An aspartate in the acidic C-terminal tail marks one edge of the site on the target, a FecR protein domain-containing protein from Pseudomonadota. The rest of the site spans several strands and their neighboring loops, and the binder is an antibody Fv.

Target sequence: MIKAHWAALCTLLAFSVQAAEPAGMIKVASGEVSIERGGKRLPAVVGSIIEIADKLRTGTNGSVGVTLRDNTLLSAGPNSVLVIDKFAFDHATQDGHMSIGIRKGTLSVASGKIAKRTPESVDFHTPTSVLGVRGTEFVVEVVGDRDE

Starting design: VH: QVQLQQSDAELVKPGASVKISCKASGYNLTYRAVHWVKQKPEQGLEWIGYIASPFNIIKYNEKFKGKATLTADKSSSTAYMQLNSLTSEDSAVYFCKMGGYPYWGQGTTLTVSS VL: DIVMTQSQKFMSTSLGNRVSVTCKASQNVKKQLAWFQQKPGQSPKTLIYSASNRFSGVPDRFTGSGSGTDFTLTINNVQSEDLAEYFCQQLNEEPYTFGGGTKLEIK

In silico complex, binder last:
Amino acid sequence: MIKAHWAALCTLLAFSVQAAEPAGMIKVASGEVSIERGGKRLPAVVGSIIEIADKLRTGTNGSVGVTLRDNTLLSAGPNSVLVIDKFAFDHATQDGHMSIGIRKGTLSVASGKIAKRTPESVDFHTPTSVLGVRGTEFVVEVVGDRDE
Amino acid sequence: QVQLQQSDAELVKPGASVKISCKASGYNLTYRAVHWVKQKPEQGLEWIGYIASPFNIIKYNEKFKGKATLTADKSSSTAYMQLNSLTSEDSAVYFCKMGGYPYWGQGTTLTVSS
Amino acid sequence: DIVMTQSQKFMSTSLGNRVSVTCKASQNVKKQLAWFQQKPGQSPKTLIYSASNRFSGVPDRFTGSGSGTDFTLTINNVQSEDLAEYFCQQLNEEPYTFGGGTKLEIK
């Protein structure tokens, strides 16, 4: 009886221990900004942690700035949807990689340690393209007329 | 909807400078890239460069480095292009274009009289 | 710089016909290609982005196709309001170069 209930509880706990690694933190937020994580809406304020696969959304008056763990700076303007699809960075070796999705809107980028060391390890996805690093600072824009 | 308003046509002498403005209504231009394009009837369209404010990102077509200077004013939501050392080759219509939008500014005609 | 070539500078057609405007890139630009319409005395208007995607409000008789180096704008059932010049632009790498344009006349 007790051993069987313990085994079922451990199975449930093991299933629930699937937290993603932190990728970065919100440093600036203005207007309508939200995080969608696992289908739930979370507060999106200065200091909020951004995890892999989070959707960071800005409204028509919204903007957000994010610093990733490798010091990459990201700024999303109004009507944007930003996702950190992949991120890994080892502070000791400075090895890493990242894949950033901009599903809607615009993203301004200031390159961090990963891009400066191994620019080929960084990519940006739009719905229609995959882009690499374009210097120390650049813009990635989703082309389309659905700017609400 | 976003609309782009450019400054009026200019008639200037060779050697002068001109500053063309591009203002969006209902949107802060400085978050999106503002592109600038030159149009001459016989030479078609040329991409000059773009500006975006969040990290002071400015990109130039190499052909226009030294000719054009792109700036923006956050408080007025206005992008600017200054053209220097004007010659008859600079006579054209100049457009601004917001990145990701299907519309362009109305154009600014520059005439450099010899 | 990537050279964008529109080999036909001028085309003439009749109402209801189908026309194809071509654009060739000097090197692979993937699908990073836009099409613009400029009516006489007006600023350009973007019709197609990413080679084949229409902006909202663009009639579905306008279709874009192609990838890599060869691109086509097809206008089905040509209407009188389609009198314009049509330009392609690659957005794959800076400088973002344009084709020379194709003027469509409707008779």

Numbering is sequential along each chain, and binder residues are marked VH or VL. All structures and outcomes here are computed, and none has been checked by experiment.

At the start, VH loops reach the strands around target Ser108 and Val139, while both chains meet the tail. Each design is made from and compared with the current lead, initially this starting design.

## VH Y101F and VL Y96E

Swapping VH Y101F in CDR-H3 together with VL Y96E in CDR-L3 is computed to be favorable. VH Tyr101 lies against target Asp147 and hydrogen-bonds to it, whereas phenylalanine, lacking the hydroxyl, only grazes target Asp145. Neither residue at VL 96 makes a steady contact. Elsewhere, VL Gln32 gains a hydrogen bond to target Ser129, and VL Phe55 leaves target Asp145. The contacts do not clearly explain the gain, and neither swap can be credited alone. Both enter the current lead.

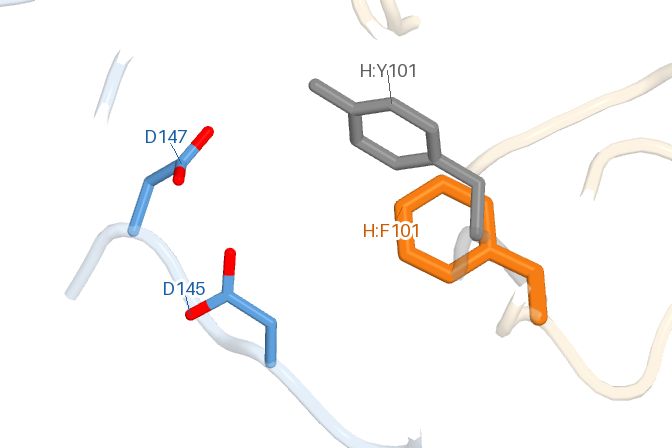
VH Y101F near target Asp145 and Asp147, with the old side chain in gray, the new one in orange and target residues in blue. Throughout, dashed lines are the polar contacts of just the one model drawn; some don't hold up in repeat predictions, and the text doesn't count them.

## VH A33S

With VH A33S in CDR-H1, the design is predicted to bind better. Alanine hydrogen-bonds to target Glu141 through its backbone alone. Serine keeps that bond and adds one from its side chain, so the likely benefit is a small hydroxyl that partners the carboxylate with little added bulk. This design becomes the current lead.

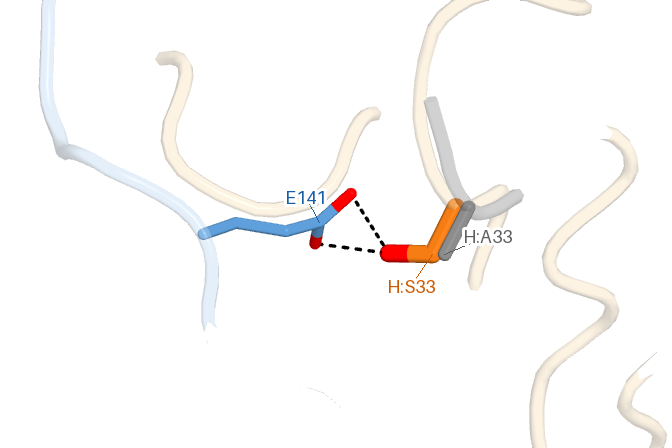
VH A33S beside target Glu141.

## VH G100L

The calculation disfavors VH G100L in CDR-H3. Glycine forms a backbone-to-backbone hydrogen bond with target Gly144. Leucine preserves it and also rests against target Glu141 and Val143, while VL Asn53 reaches target Thr128. The extra contact does not pay off, perhaps because so close an approach of backbones suits a residue without a side chain. Glycine stays.

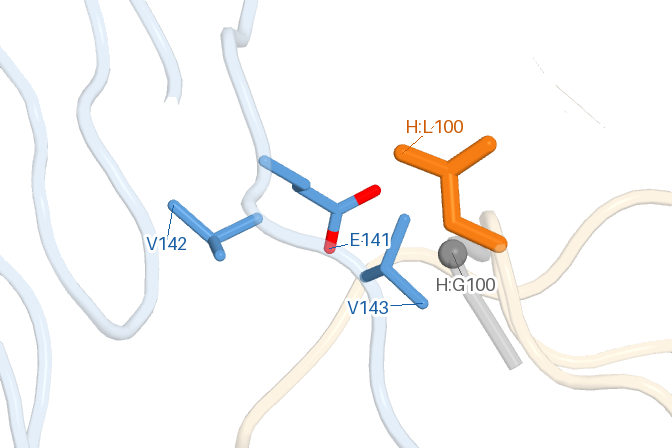
VH G100L with target Glu141, Val142 and Val143.

## VL N92G

VL N92G in CDR-L3 is computed to be about neutral. Asparagine and glycine both just brush target Arg134, suggesting that the amide contributes little. Contacts from VH Tyr27 to target Asp147 and from VH Phe101 to target Arg146 drop out at no evident net cost. The current lead is unchanged.

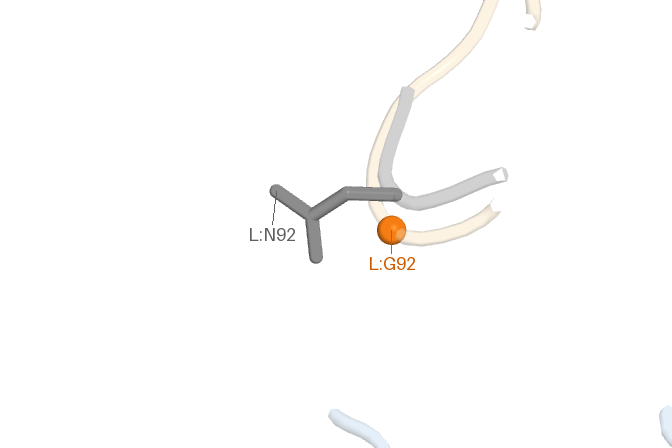
VL N92G, with no target residue close enough to be drawn.

## VL N92V

A design with VL N92V is predicted to bind about as well as the current lead. Valine, like asparagine, has only a marginal contact with target Arg134, consistent with a tolerant position at the rim. VL Glu96 gains a salt bridge to that arginine without a net benefit, and the swap is not kept.

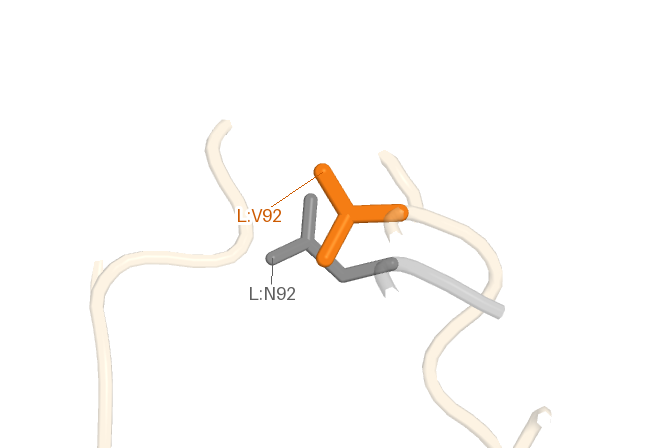
The VL N92V swap, with no target residue near enough to show.

## VH R32F

VH R32F in CDR-H1 is strongly disfavored by the calculation. In the current lead, this arginine lies against target Thr106 and Glu141, hydrogen-bonds to the backbone of target Val142 and forms a salt bridge with target Asp147. Phenylalanine offers neither charge nor side-chain hydrogen-bond donors, which may be why the complex can no longer be placed reliably. Arginine is retained.

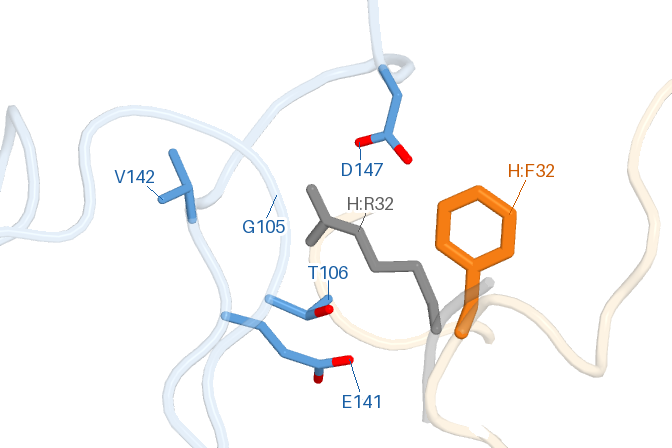
VH R32F laid onto the earlier design's pose, with target Gly105, Thr106, Glu141, Val142 and Asp147.

## VL S56T

Predicted binding is essentially unchanged by VL S56T in CDR-L2. Both residues hydrogen-bond to target Asp145, and threonine's extra methyl group appears neither to help nor to interfere. The current lead keeps serine.

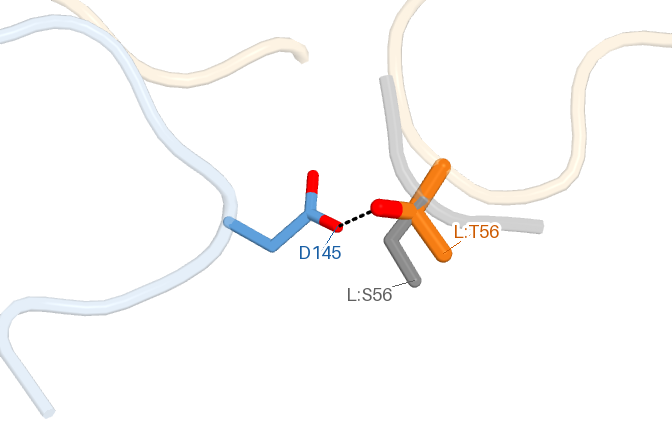
VL S56T beside target Asp145.

## VH F101L and VL S50G

Combining VH F101L in CDR-H3 with VL S50G in CDR-L2 is computed to make little difference. In the current lead, VH Phe101 lies along target Gly144, Asp145 and Arg146, of which the smaller leucine reaches only the arginine. Glycine gives up the hydrogen bond from VL Ser50 to target Ser129. These contacts seem dispensable, although the swaps are not separated. Neither is carried forward.

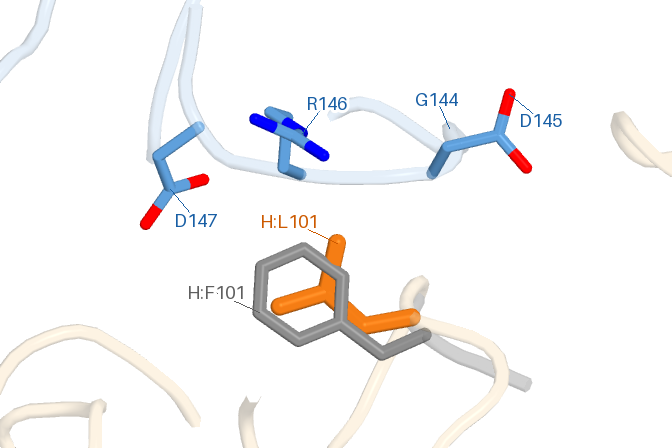
VH F101L with target Gly144, Asp145, Arg146 and Asp147.

## VH Y27N and VL S50R

The design pairing VH Y27N in CDR-H1 with VL S50R is predicted to bind far worse. VH Tyr27 touches and hydrogen-bonds to target Asp147, but the shorter asparagine makes no lasting contact. VL Arg50 trades serine's bond to target Ser129 for contact with target Thr128, a hydrogen bond to the Val143 backbone and a salt bridge with Glu148.

The pose shifts, breaking the salt bridge between VH Arg32 and target Asp147 and drawing VH Phe55 away from target Ala76 and Gly77. The new bonds apparently cannot offset this disruption, which either swap could cause. Both are dropped.

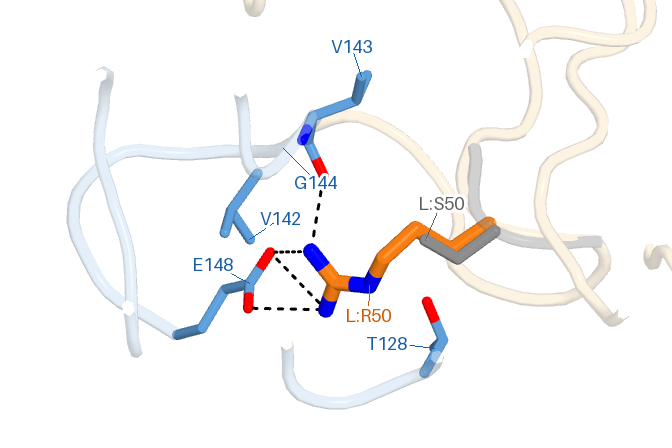
VL S50R with target Thr128, Val142, Val143, Gly144 and Glu148, the old binder laid onto the new pose.

## VL F55K and VL N92S

Together, VL F55K in CDR-L2 and VL N92S are computed to be unfavorable. The phenylalanine ring covers target Val143 and Gly144, whereas lysine only skims target Asp145. VL Ser92 gains a backbone hydrogen bond to target Arg134. The binder again shifts, losing the same VH Arg32 salt bridge and VH Phe55 contacts. Given the earlier tolerance at VL 92, the loss of nonpolar cover is the likelier cause, though it is not isolated. The current lead stands.

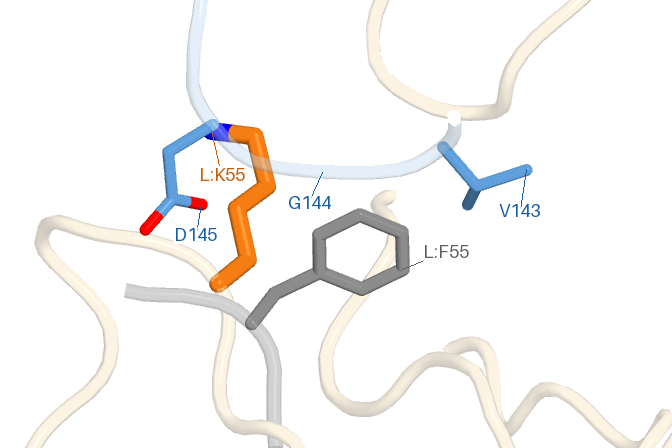
VL F55K with target Val143, Gly144 and Asp145.

## VH R32N and VH F55H

The calculation strongly disfavors VH R32N combined with VH F55H in CDR-H2. Short, neutral asparagine replaces the arginine's network with a hydrogen bond to target Thr106. VH Phe55 spreads over target Ser75 to Gly77, Thr106 to Ser108 and Val139, while the more polar histidine contacts target Leu73 and Ser108 and hydrogen-bonds to Ser75. The pose moves, and VH Tyr27 and Tyr31 lose target Asp147 and Pro78, respectively. Losing the arginine could suffice, so the cost of histidine is unclear. Neither swap is kept.

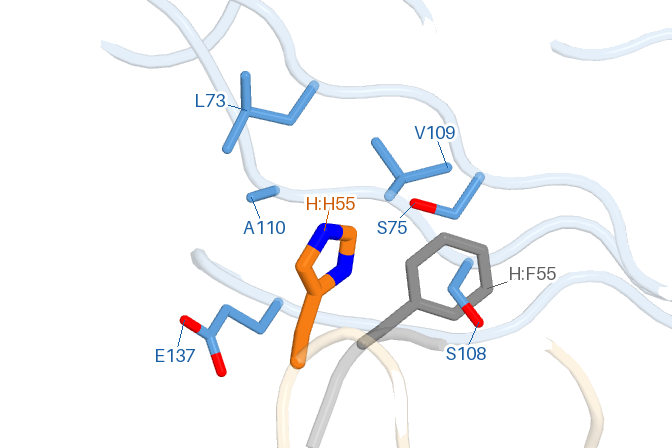
VH F55H with target Leu73, Ser75, Ser108, Val109, Ala110 and Glu137, the old binder laid onto the new pose.

## VH R32Y

With VH R32Y, the design is predicted to bind much worse. No dependable pose emerges, as with phenylalanine. Tyrosine's hydroxyl apparently cannot replace a long, cationic side chain that links the backbone of target Val142 with target Asp147. Arginine remains.

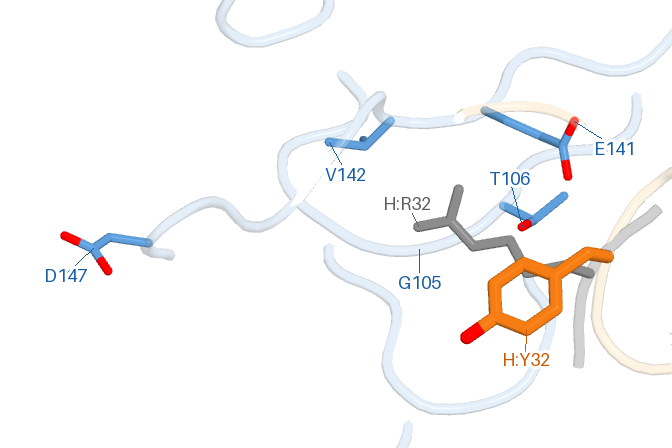
VH R32Y with target Gly105, Thr106, Glu141, Val142 and Asp147.

## VH G100K

VH G100K is computed to be highly unfavorable. Glycine pairs its backbone with target Gly144, but the lysine design has no reliable binding geometry. Although the tail is acidic, a long, charged side chain probably fits poorly at this close approach. The swap is discarded.

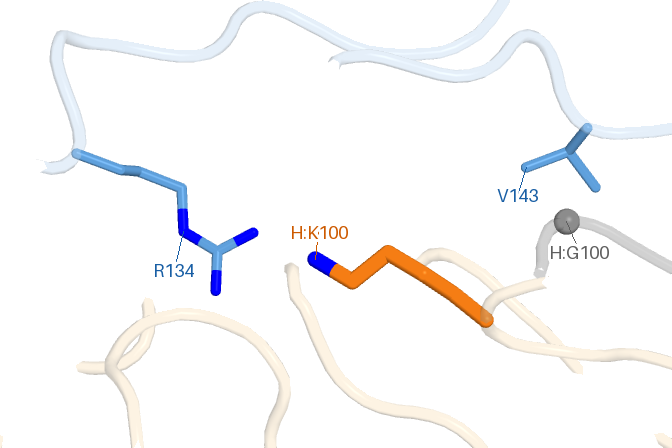
VH G100K laid onto the earlier design's pose, with target Arg134 and Val143.

## VH P54Q

The calculation favors VH P54Q in CDR-H2. Proline sits against target Pro78, while glutamine only brushes target Gly77 and Pro78, so the gain seems indirect. VH Tyr50 and Lys59 gain hydrogen bonds to the backbones of target Val139 and Arg134, respectively, and VH Ile57 meets target Phe138, although VH Phe55 leaves target Gly77 and Leu107. Removing proline's constraint may let the loop settle along the target strand. This design becomes the current lead.

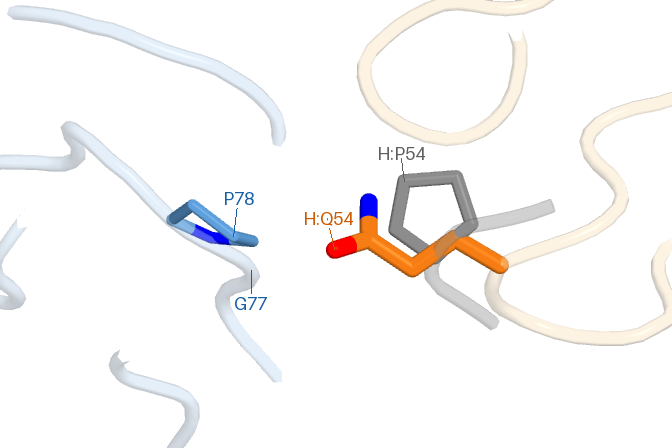
VH P54Q near target Gly77 and Pro78.

## VH G100I and VL Y49P

Joining VH G100I with the framework swap VL Y49P is predicted to make binding far worse. Branched isoleucine loses glycine's backbone bond to target Gly144 and only loosely touches target Glu141 through Asp145. VL Tyr49 covers target Thr128 and Val143, but proline reaches only the valine. Hydrogen bonds from VL Ser50 to target Thr128 and from VL Asn92 to target Arg134 also disappear, while VL Glu94 and Glu96 gain salt bridges to Arg134. Crowding at VH 100 would fit the earlier designs, but the proline may contribute too. Both swaps are dropped.

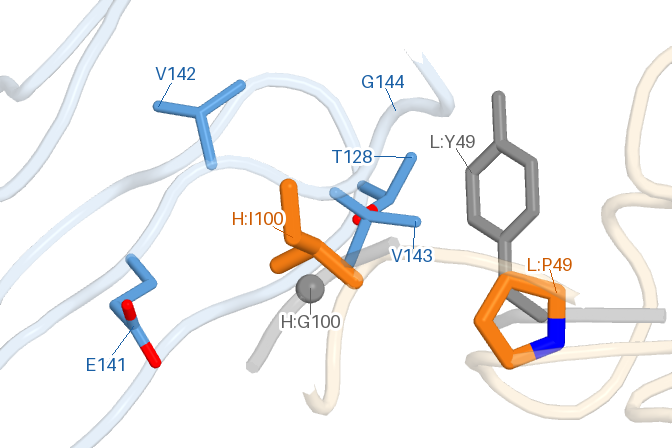
VH G100I and VL Y49P with target Thr128, Glu141, Val142, Val143 and Gly144.

## The final design and what the predictions favor

The best design overall carries VH A33S, P54Q and Y101F with VL Y96E. It is predicted to bind far better than the start, and its interface is modelled with confidence.

Final design: VH: QVQLQQSDAELVKPGASVKISCKASGYNLTYRSVHWVKQKPEQGLEWIGYIASQFNIIKYNEKFKGKATLTADKSSSTAYMQLNSLTSEDSAVYFCKMGGFPYWGQGTTLTVSS VL: DIVMTQSQKFMSTSLGNRVSVTCKASQNVKKQLAWFQQKPGQSPKTLIYSASNRFSGVPDRFTGSGSGTDFTLTINNVQSEDLAEYFCQQLNEEPETFGGGTKLEIK

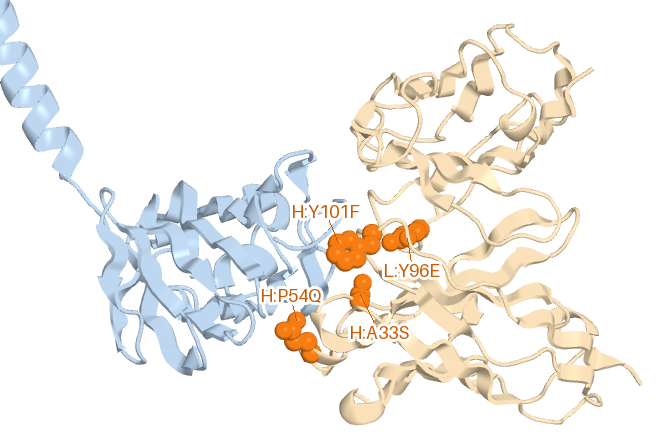
The whole final complex, with the target in pale blue, the binder in pale orange and side chains that differ from the start as orange spheres.

The predictions favor a binder that grips the target from Glu141 to Asp147. The clearest preferences are arginine at VH 32 for target Val142 and Asp147, serine's small hydroxyl at VH 33 for target Glu141, and glycine at VH 100 against target Gly144. Glutamine is favored over proline at VH 54, with the surrounding loop bonding to the target backbone.

Aromatic residues at VH 27, VH 55, VL 49 and VL 55 also appear worth keeping, though each is changed only alongside another swap. VL 92 and VL 56 tolerate the modest changes tried. The calculations argue against neutral replacements for VH Arg32, bulky side chains at VH 100, and new polar contacts that come at the cost of the established pose.